The target, a Coat F domain-containing protein from Paenibacillaceae: MNHPKKGMNAMQSTQMQPLSSKELDYISDSISNEEMLIKQYAATAGVTQNQAVRQICEQHIQNHNHHMEILIQLLQQHQQYAPSQPQ

The starting design, an antibody Fv: VH: EVQLLESGGGLVQPGGSLRLSCAASGFIDFPLRMSWVRQAPGKGLEWVSSITTFSGTIYYADSVKGRFTISRDNSKNTLYLQMNSLRAEDTAVYYCARFSILSPYGEPQEDVWGQGTTVTVSS VL: QAVLTQPASLSASPGASASLTCTLRSGINVFENIIYWYQQKPGSPPQYLLRYLAESYKQQGSGVPSRFSGSKDASANAGILLISGLQSEDEADYYCMIEHSNRYVFGGGTKLTVL

This is the structural model for those sequences.
């Protein structure tokens, strides 16, 4: 059970590489897309008179929130530096 | 427990400059967006500026754009607001705040406010 | 045209309920927006109460009593802060807030008086 995964665990426990600027943008965009979907399902759930549709929309809200949680955890693991600039 | 503490307020003449600081302590989570909000005497709350942690995206209220610069020093967990070309209408209590625009389900990321620092622009 | 509109004042009796409204401008759908609520007492910074998008996507602030709750009124296009079992310490200014067009926007505030 631990044969090839033991080597993979050791490789994962070595030095983690920082996320590139492009990778941070992709993850940030993905988080924004998850939030947009949550808001769209909330809008449908708020106006529907069909209880089954409301329950399905609420389930999608929970699912997308979970996806967002995972993406945020990935950012937190790599939060050594964030760009800061004047506008 | 997260705490925010503003400093750098004071009395300044029109056209002058001030730099506000917001020291953040007790963070369990790295804040994803930090903001400045102001309140003129006897008036309501007005959002001033925000900065995001990862993309470095900065937004300003129209009333301050071109005069104020928001920045942060992640090594010191400190947010800054450089205020130039100050006007009488900039007189207010300035709050720093952590607004959680990314609110992961099951994560306790509530909004946090500092106690404020007073800026008075008067001749 | 204000993005968020709150009545300037509201009065209610101790032990009763107060329903504070935060009406969004026409063209901004209340059900697509997380409504944030803050309490402010004289001489103090605002304090976070809660935020509400939907029953499955809401958060109560730490130490905020459960008698404070959020909801939405579809016919009014409004967020609602309900305060039940009113106490004298609930007398304060109350602000709603949303994120709109990458900016945060506050309502004008409601002064709640507990008579």
């Amino acid at each position: 059970m631990n044969h090839p995964k033991k080597g993979m665990n050791a490789m994962q426990s070595t030095q983690m590489q920082p996320l590139s600027s492009k990778e941070l943008d992709y993850i940030s965009d993905s988080i924004s897309n998850e939030e947009m979907l949550i808001k769209q399902y909330a809008a449908t759930a708020g106006v529907t008179q069909n209880q089954a549709v409301r329950q399905i929309c609420e389930q999608h809200i929970q699912n997308h929130n979970h996806h967002m949680e995972i993406l945020i955890q990935l950012l937190q693991q790599h939060q050594q530096y964030a760009p800061s600039q004047p506008q | 427990e997260v705490q925010l503490l503003e400093s750098g307020g004071g009395l300044v003449q029109p056209g002058g400059s001030l730099r506000l600081s917001c020291a953040a302590s007790g963070f369990i989570d790295f804040p994803l967006r930090m903001s400045w909000v102001r309140q003129a005497p006897g008036k309501g709350l007005e959002w001033v500026s925000s900065i995001t942690t990862f993309s470095g995206t900065i937004y300003y209220a129209d009333s301050v754009k071109g005069r104020f610069t928001i920045s942060r020093d992640n090594s010191k967990n400190t947010l800054y607001l450089q205020m130039n070309s100050l006007r009488a209408e900039d007189t207010a209590v300035y709050y720093c705040a952590r607004f959680s625009i990314l609110s992961p389900y099951g994560e306790p990321q509530e909004d946090v406010w500092g106690q404020g620092t007073t800026v008075t622009v008067s001749s | 045209q204000a993005v968020l509109t709150q009545p300037a004042s509201l009065s209610a009796s101790p032990g009763a309920s107060a329903s504070l409204t935060c009406t969004l401008r026409s063209g901004i759908n209340v059900f697509e927006n997380i409504i944030y609520w803050y309490q402010q007492k004289p001489g103090s910074p605002p304090q976070y109460l809660l935020r509400y998008l939907a029953e499955s996507y809401k958060q109560q602030g730490s130490g905020v009593p459960s008698r404070f709750s959020g909801s939405k009124d579809a016919s009014a296009n409004a967020g609602i802060l309900l305060i039940s079992g009113l106490q004298s310490e609930d007398e304060a200014d109350y602000y709603c807030m949303i994120e709109h067009s990458n900016r945060y926007v506050f309502g004008g505030g409601t002064k709640l008086t507990v008579l």

The site lies on the target's helices. At the outset, the light chain covers a mostly nonpolar patch around target Ile38, Ala42, Ala43 and Ile61, while the heavy loops reach target Leu24 and the stretch from Asn65 to Gln79. Antibody residues are marked heavy or light, unmarked residues are the target's, and numbering is sequential along each chain. All structures and outcomes here are model predictions, not experimental results.

The first mutant, heavy L32M with light Y57W, is predicted to leave the complex about as stable as before. Heavy Leu32 has no consistent partner, whereas light Tyr57 lies against Ile38, Ile61 and Asn65. The mutant cannot be placed reliably, so whether tryptophan does the same job is unknown. Neither mutation is kept.

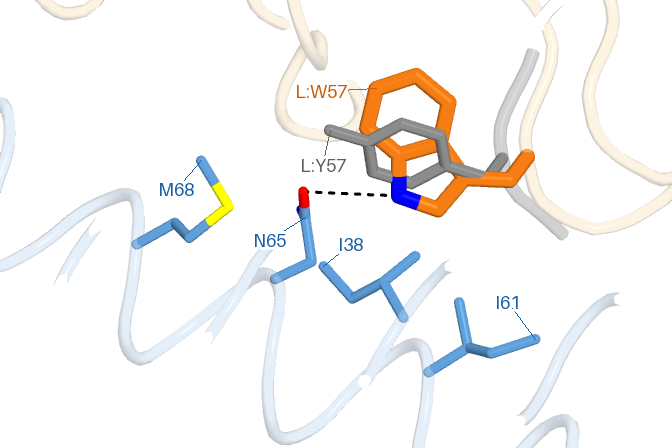
Light Y57W near target Ile38, Ile61 and Asn65, with the old side chain gray, the new one orange and target residues blue. Here and below, any dashes link polar atoms that lie close in one sampled model; the text counts only contacts that most of the models share.

Heavy E107V with light L53F/S56A is predicted to destabilize the complex and is dropped. Heavy Glu107 only grazes Gln73, but light Leu53 rests on Ile38 and Ala42, and light Ser56 hydrogen-bonds to Glu58. Alanine lacks serine's hydroxyl, and phenylalanine may fit the patch poorly, though no dependable pose confirms either explanation.

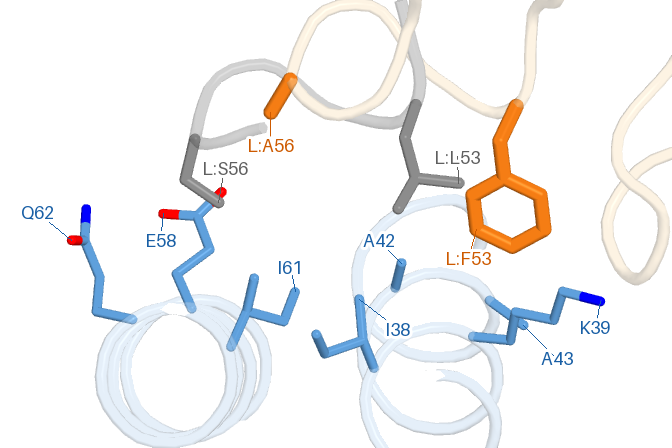
Light L53F/S56A with target Ile38, Ala42 and Glu58.

Pairing heavy Y105F with light E32L gives a predicted destabilization, so the starting design stays. The mutations remove the hydroxyl from a ring lying on Asn65 and the charge from a side chain against Ala43. With the new geometry uncertain, neither can be singled out.

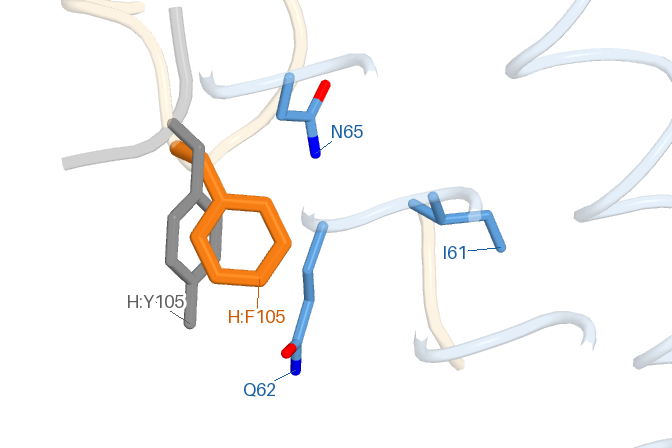
Heavy Y105F beside target Ile61, Gln62 and Asn65.

Next comes heavy F30T/L102I with light L53K, which is predicted to destabilize the complex and is set aside. Originally, heavy Phe30 meets Gln79 and heavy Leu102 meets Ile72. The lysine would bring a charge to nonpolar Ile38 and Ala42, a plausible cost, but the mutant's placement is unresolved.

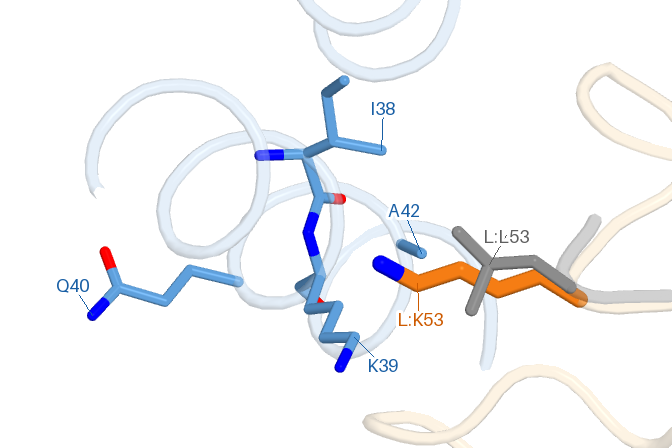
Light L53K, overlaid on the earlier design's pose, near target Ile38, Lys39 and Ala42.

For heavy G56S with light F31L, the prediction is a less stable complex, and both are discarded. Heavy Gly56 makes no lasting contact, while light Phe31 spans Ala43, Gly46 and Val47. No trustworthy pose emerges, leaving the cause open.

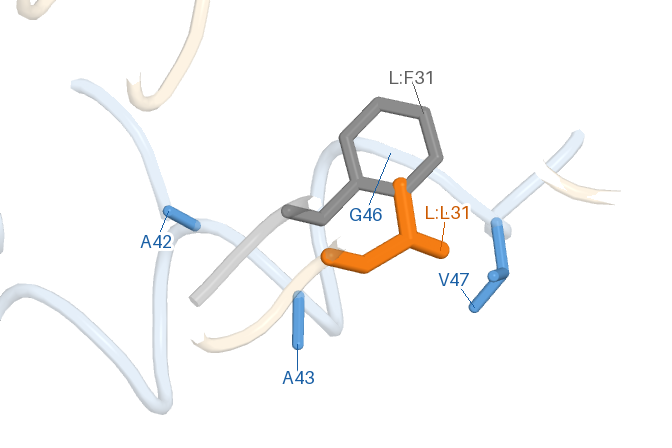
Light F31L with target Ala43, Gly46 and Val47.

Light I34V/L53I makes little difference to predicted stability and is not adopted. Light position 34 loses a faint touch on Glu35, and light Ile53 meets Lys39 and Ala42 where leucine met Ile38 and Ala42. The antibody shifts, and its gains include a salt bridge from heavy Arg33 to Glu35. New contacts, then, need not add up to a better design.

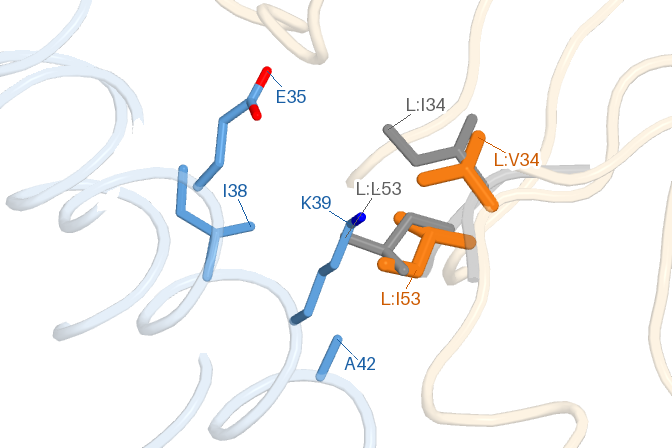
Light I34V/L53I among target Glu35, Ile38, Lys39 and Ala42.

With heavy F30T/I58S, predicted stability is essentially unchanged, and the starting design remains the best design so far. Heavy Thr30 only brushes Gln76 and Gln79, heavy position 58 still has no regular partner, and light Glu99 gains a salt bridge to Lys39. The phenylalanine's packing on Gln79 may be dispensable, or its loss may be offset.

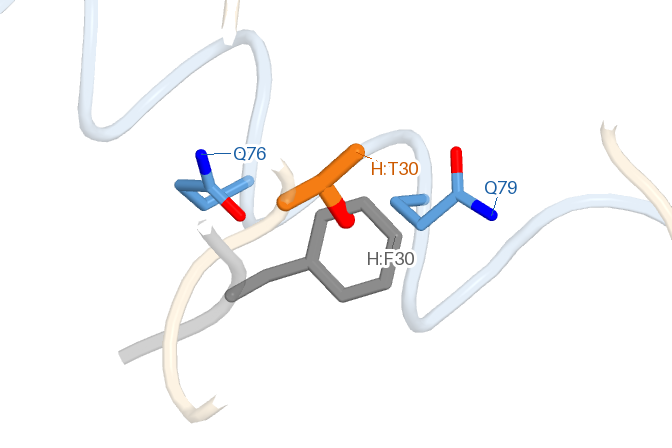
Heavy F30T near target Gln76 and Gln79.

Heavy I58K/Y105S is predicted neither to stabilize nor to destabilize the complex, and is left behind. Heavy Ile58 has no firm contact to lose, while serine removes the ring that lay on Asn65. That ring may be unnecessary, although there is no reliable pose to inspect.

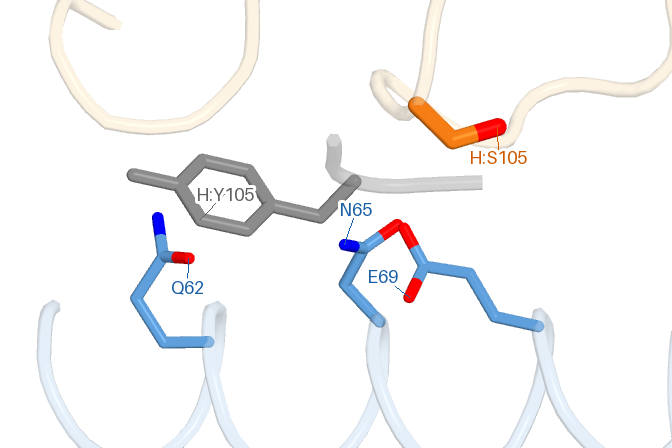
Heavy Y105S beside target Gln62, Asn65 and Glu69.

Heavy P31F/P104L is predicted to stabilize the complex greatly, and becomes the best design so far. The new side chains touch little: heavy Phe31 skims Gln79, where proline had no steady contact, and heavy Leu104 trades proline's packing on Glu69 for glancing contact with Gln62, Asn65 and Glu69.

The antibody, however, settles differently. Heavy Ser55 hydrogen-bonds to Asp25, heavy Leu102 reaches Met68, and heavy Tyr105 forms a backbone hydrogen bond with Glu69, while heavy Phe30 stops packing against Gln79. Proline restricts the backbone and lacks an amide hydrogen, so replacing it may let the loops seat better. Either mutation, or both, could be responsible.

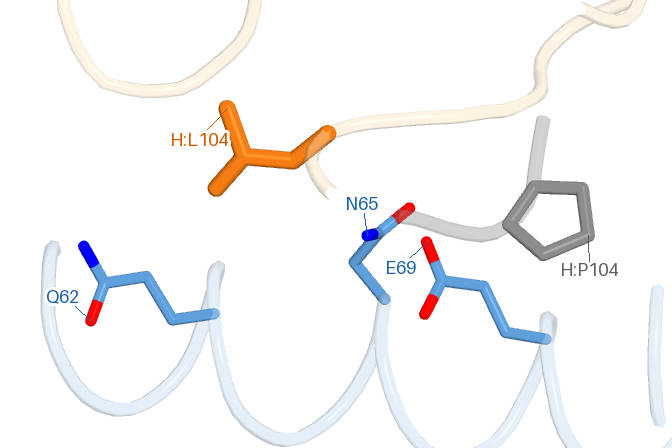
Heavy P104L near target Gln62, Asn65 and Glu69, with the earlier binder overlaid on the mutant's pose.

Adding heavy T57K/E107L leaves predicted stability about level, so the pair is not retained. Neither original residue engages the target consistently. Heavy Lys57 now grazes Asp29 and heavy Leu107 leans on Gln76, but heavy Ile101 comes away from Glu35, perhaps cancelling any gain.

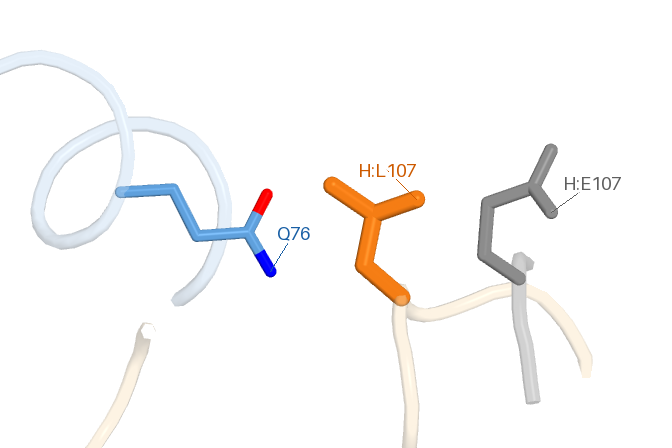
Heavy E107L with target Gln76.

Heavy L104I with light Y57T is predicted to destabilize the complex and is rejected. Heavy Ile104 gains packing and a backbone hydrogen bond at Asn65. Light Thr57, though, keeps only Ile61, where tyrosine also covered Ile38 and Asn65 and hydrogen-bonded to the latter. The pose moves, and heavy Leu102 leaves Met68 and Ile72 for Glu35. Lost nonpolar coverage is a likely cost.

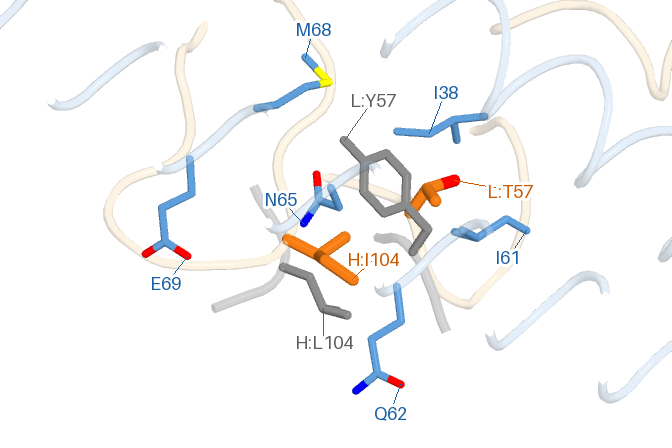
Heavy L104I and light Y57T among target Ile38, Ile61, Asn65 and Glu69.

The mutant carrying heavy I28T/E107L and light E32G is predicted to stabilize the complex, and all three mutations carry forward. Heavy Thr28 preserves isoleucine's packing against Gln76 and adds a hydrogen bond, as suits a hydroxyl beside an amide. Heavy Leu107, like the glutamate it replaces, has no steady partner here, and light Gly32 gives up packing on Ala43, merely brushing it and Lys39.

Elsewhere, heavy Asp29 gains a backbone hydrogen bond to Gln79, heavy Phe31 reaches Leu24, and heavy Ile101 replaces heavy Leu102 on Ile72. The new polar contacts are an appealing explanation, but threonine's share is not isolated.

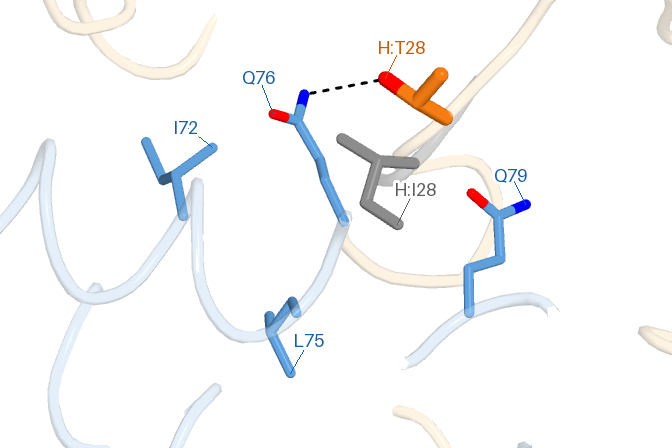
Heavy I28T near target Ile72, Leu75, Gln76 and Gln79.

Combining heavy Y105S with light F31L brings a predicted stabilization, making this the best design so far. Where tyrosine scarcely reached Glu69, heavy Ser105 hydrogen-bonds to it through both side chain and backbone, a good match for a carboxylate. Light Leu31 covers Ala43 and Gly46, whereas phenylalanine had come to cover only Gly46. Heavy Leu107 also settles on Gln73, and heavy Phe30 gains a backbone hydrogen bond to Gln79. Both mutations appeared earlier in mutants that brought no gain, so their value may depend on the pose and the accompanying mutations.

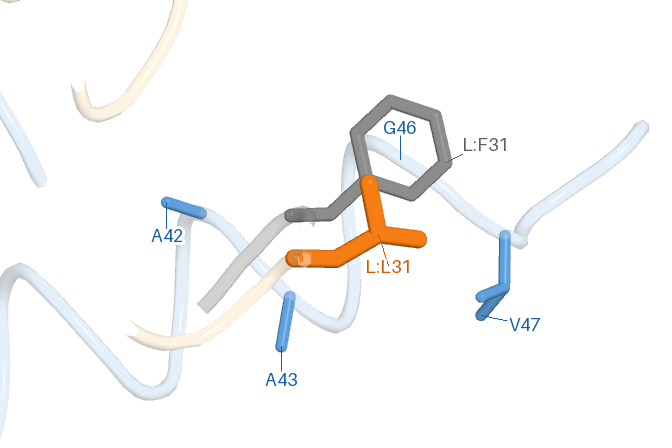
Light F31L beside target Ala42, Ala43, Gly46 and Val47.

Heavy T28S with light Y57V is predicted to destabilize the complex and goes no further. Heavy Ser28 touches Gln76 without threonine's hydrogen bond. Light Val57 holds Ile38 but loses Ile61 and Asn65, and heavy Pro108 leaves Ile72. As with threonine at light 57, a short side chain seems unable to span the patch, though the heavy mutation may contribute.

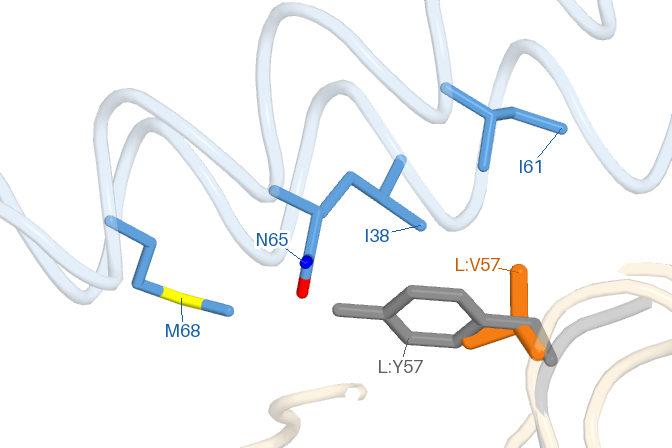
Light Y57V with target Ile38, Ile61, Asn65 and Met68.

Under heavy R33Y/S105K/P108Q, predicted stability hardly moves, and the best design so far stands. Heavy Tyr33 only skims Ser32, giving up arginine's hydrogen bond there and its salt bridge to Glu35. Heavy Lys105 keeps the backbone bond to Glu69, with packing in place of the side-chain bond, and heavy Gln108 loosens proline's contact with Ile72. The contacts do not explain why these losses cost so little.

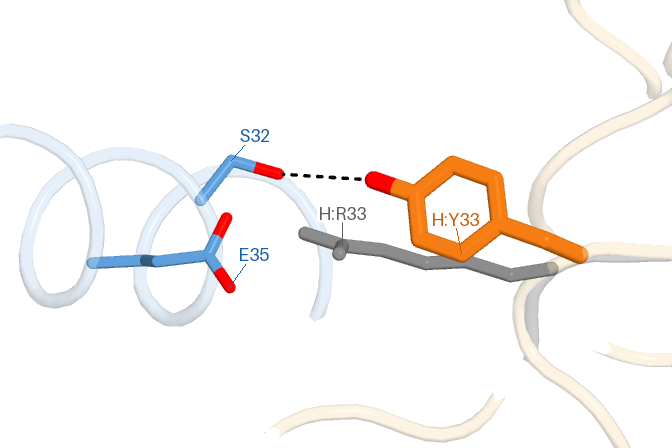
Heavy R33Y near target Ser32 and Glu35.

Light L31I/L53F is predicted to destabilize the complex severely and is not kept. Light Ile31 retains Gly46 but loses Ala43, while light Phe53 retains Lys39 and Ala42 but loses Ile38. As the antibody shifts, heavy Arg33 loses its hydrogen bond to Ser32, and Glu69 loses packing from heavy Ser103 and a backbone bond with heavy Leu104. Both replacements are hydrophobic, which suggests that shape matters here and that a local misfit can disturb the other chain.

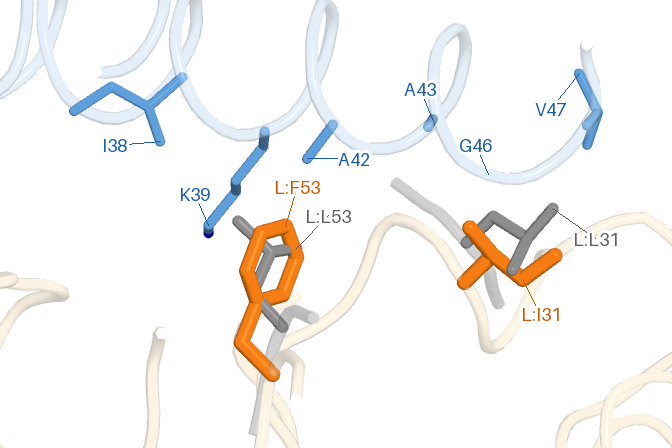
Light L31I/L53F among target Ile38, Lys39, Ala42, Ala43 and Gly46.

The best design overall carries heavy I28T/P31F/P104L/Y105S/E107L and light F31L/E32G, and is predicted to form a far more stable complex than the start, with a confidently modelled interface.

Its sequence: VH: EVQLLESGGGLVQPGGSLRLSCAASGFTDFFLRMSWVRQAPGKGLEWVSSITTFSGTIYYADSVKGRFTISRDNSKNTLYLQMNSLRAEDTAVYYCARFSILSLSGLPQEDVWGQGTTVTVSS VL: QAVLTQPASLSASPGASASLTCTLRSGINVLGNIIYWYQQKPGSPPQYLLRYLAESYKQQGSGVPSRFSGSKDASANAGILLISGLQSEDEADYYCMIEHSNRYVFGGGTKLTVL

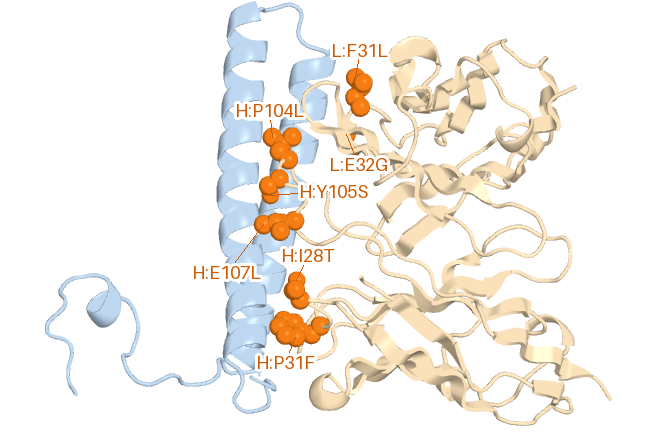
The whole final complex, with the target pale blue, the binder pale orange and side chains that differ from the start as orange spheres.

The predictions favor a binder that combines closely fitted nonpolar packing with hydrogen bonds along the helices, though each preference is inferred from mutations made in groups. On the light chain, that means leucines at 31 and 53 over the patch from Ile38 to Gly46, serine at 56 facing Glu58, and a large aromatic residue at 57, where tyrosine spans Ile38, Ile61 and Asn65.

On the heavy chain, they favor phenylalanine at 31 against Leu24 and Leu75, threonine at 28 for Gln76, and serine at 55 for Asp25. Heavy Leu104 and Ser105 supply hydrogen bonds around Asn65 and Glu69, nonpolar heavy Ile101 and Pro108 cover Met68 and Ile72, and the first heavy loop makes backbone bonds to Gln79. The predictions argue against restoring the pair of prolines at heavy 31 and 104, shortening light 57 to threonine or valine, or placing phenylalanine or lysine at light 53, especially phenylalanine together with isoleucine at light 31.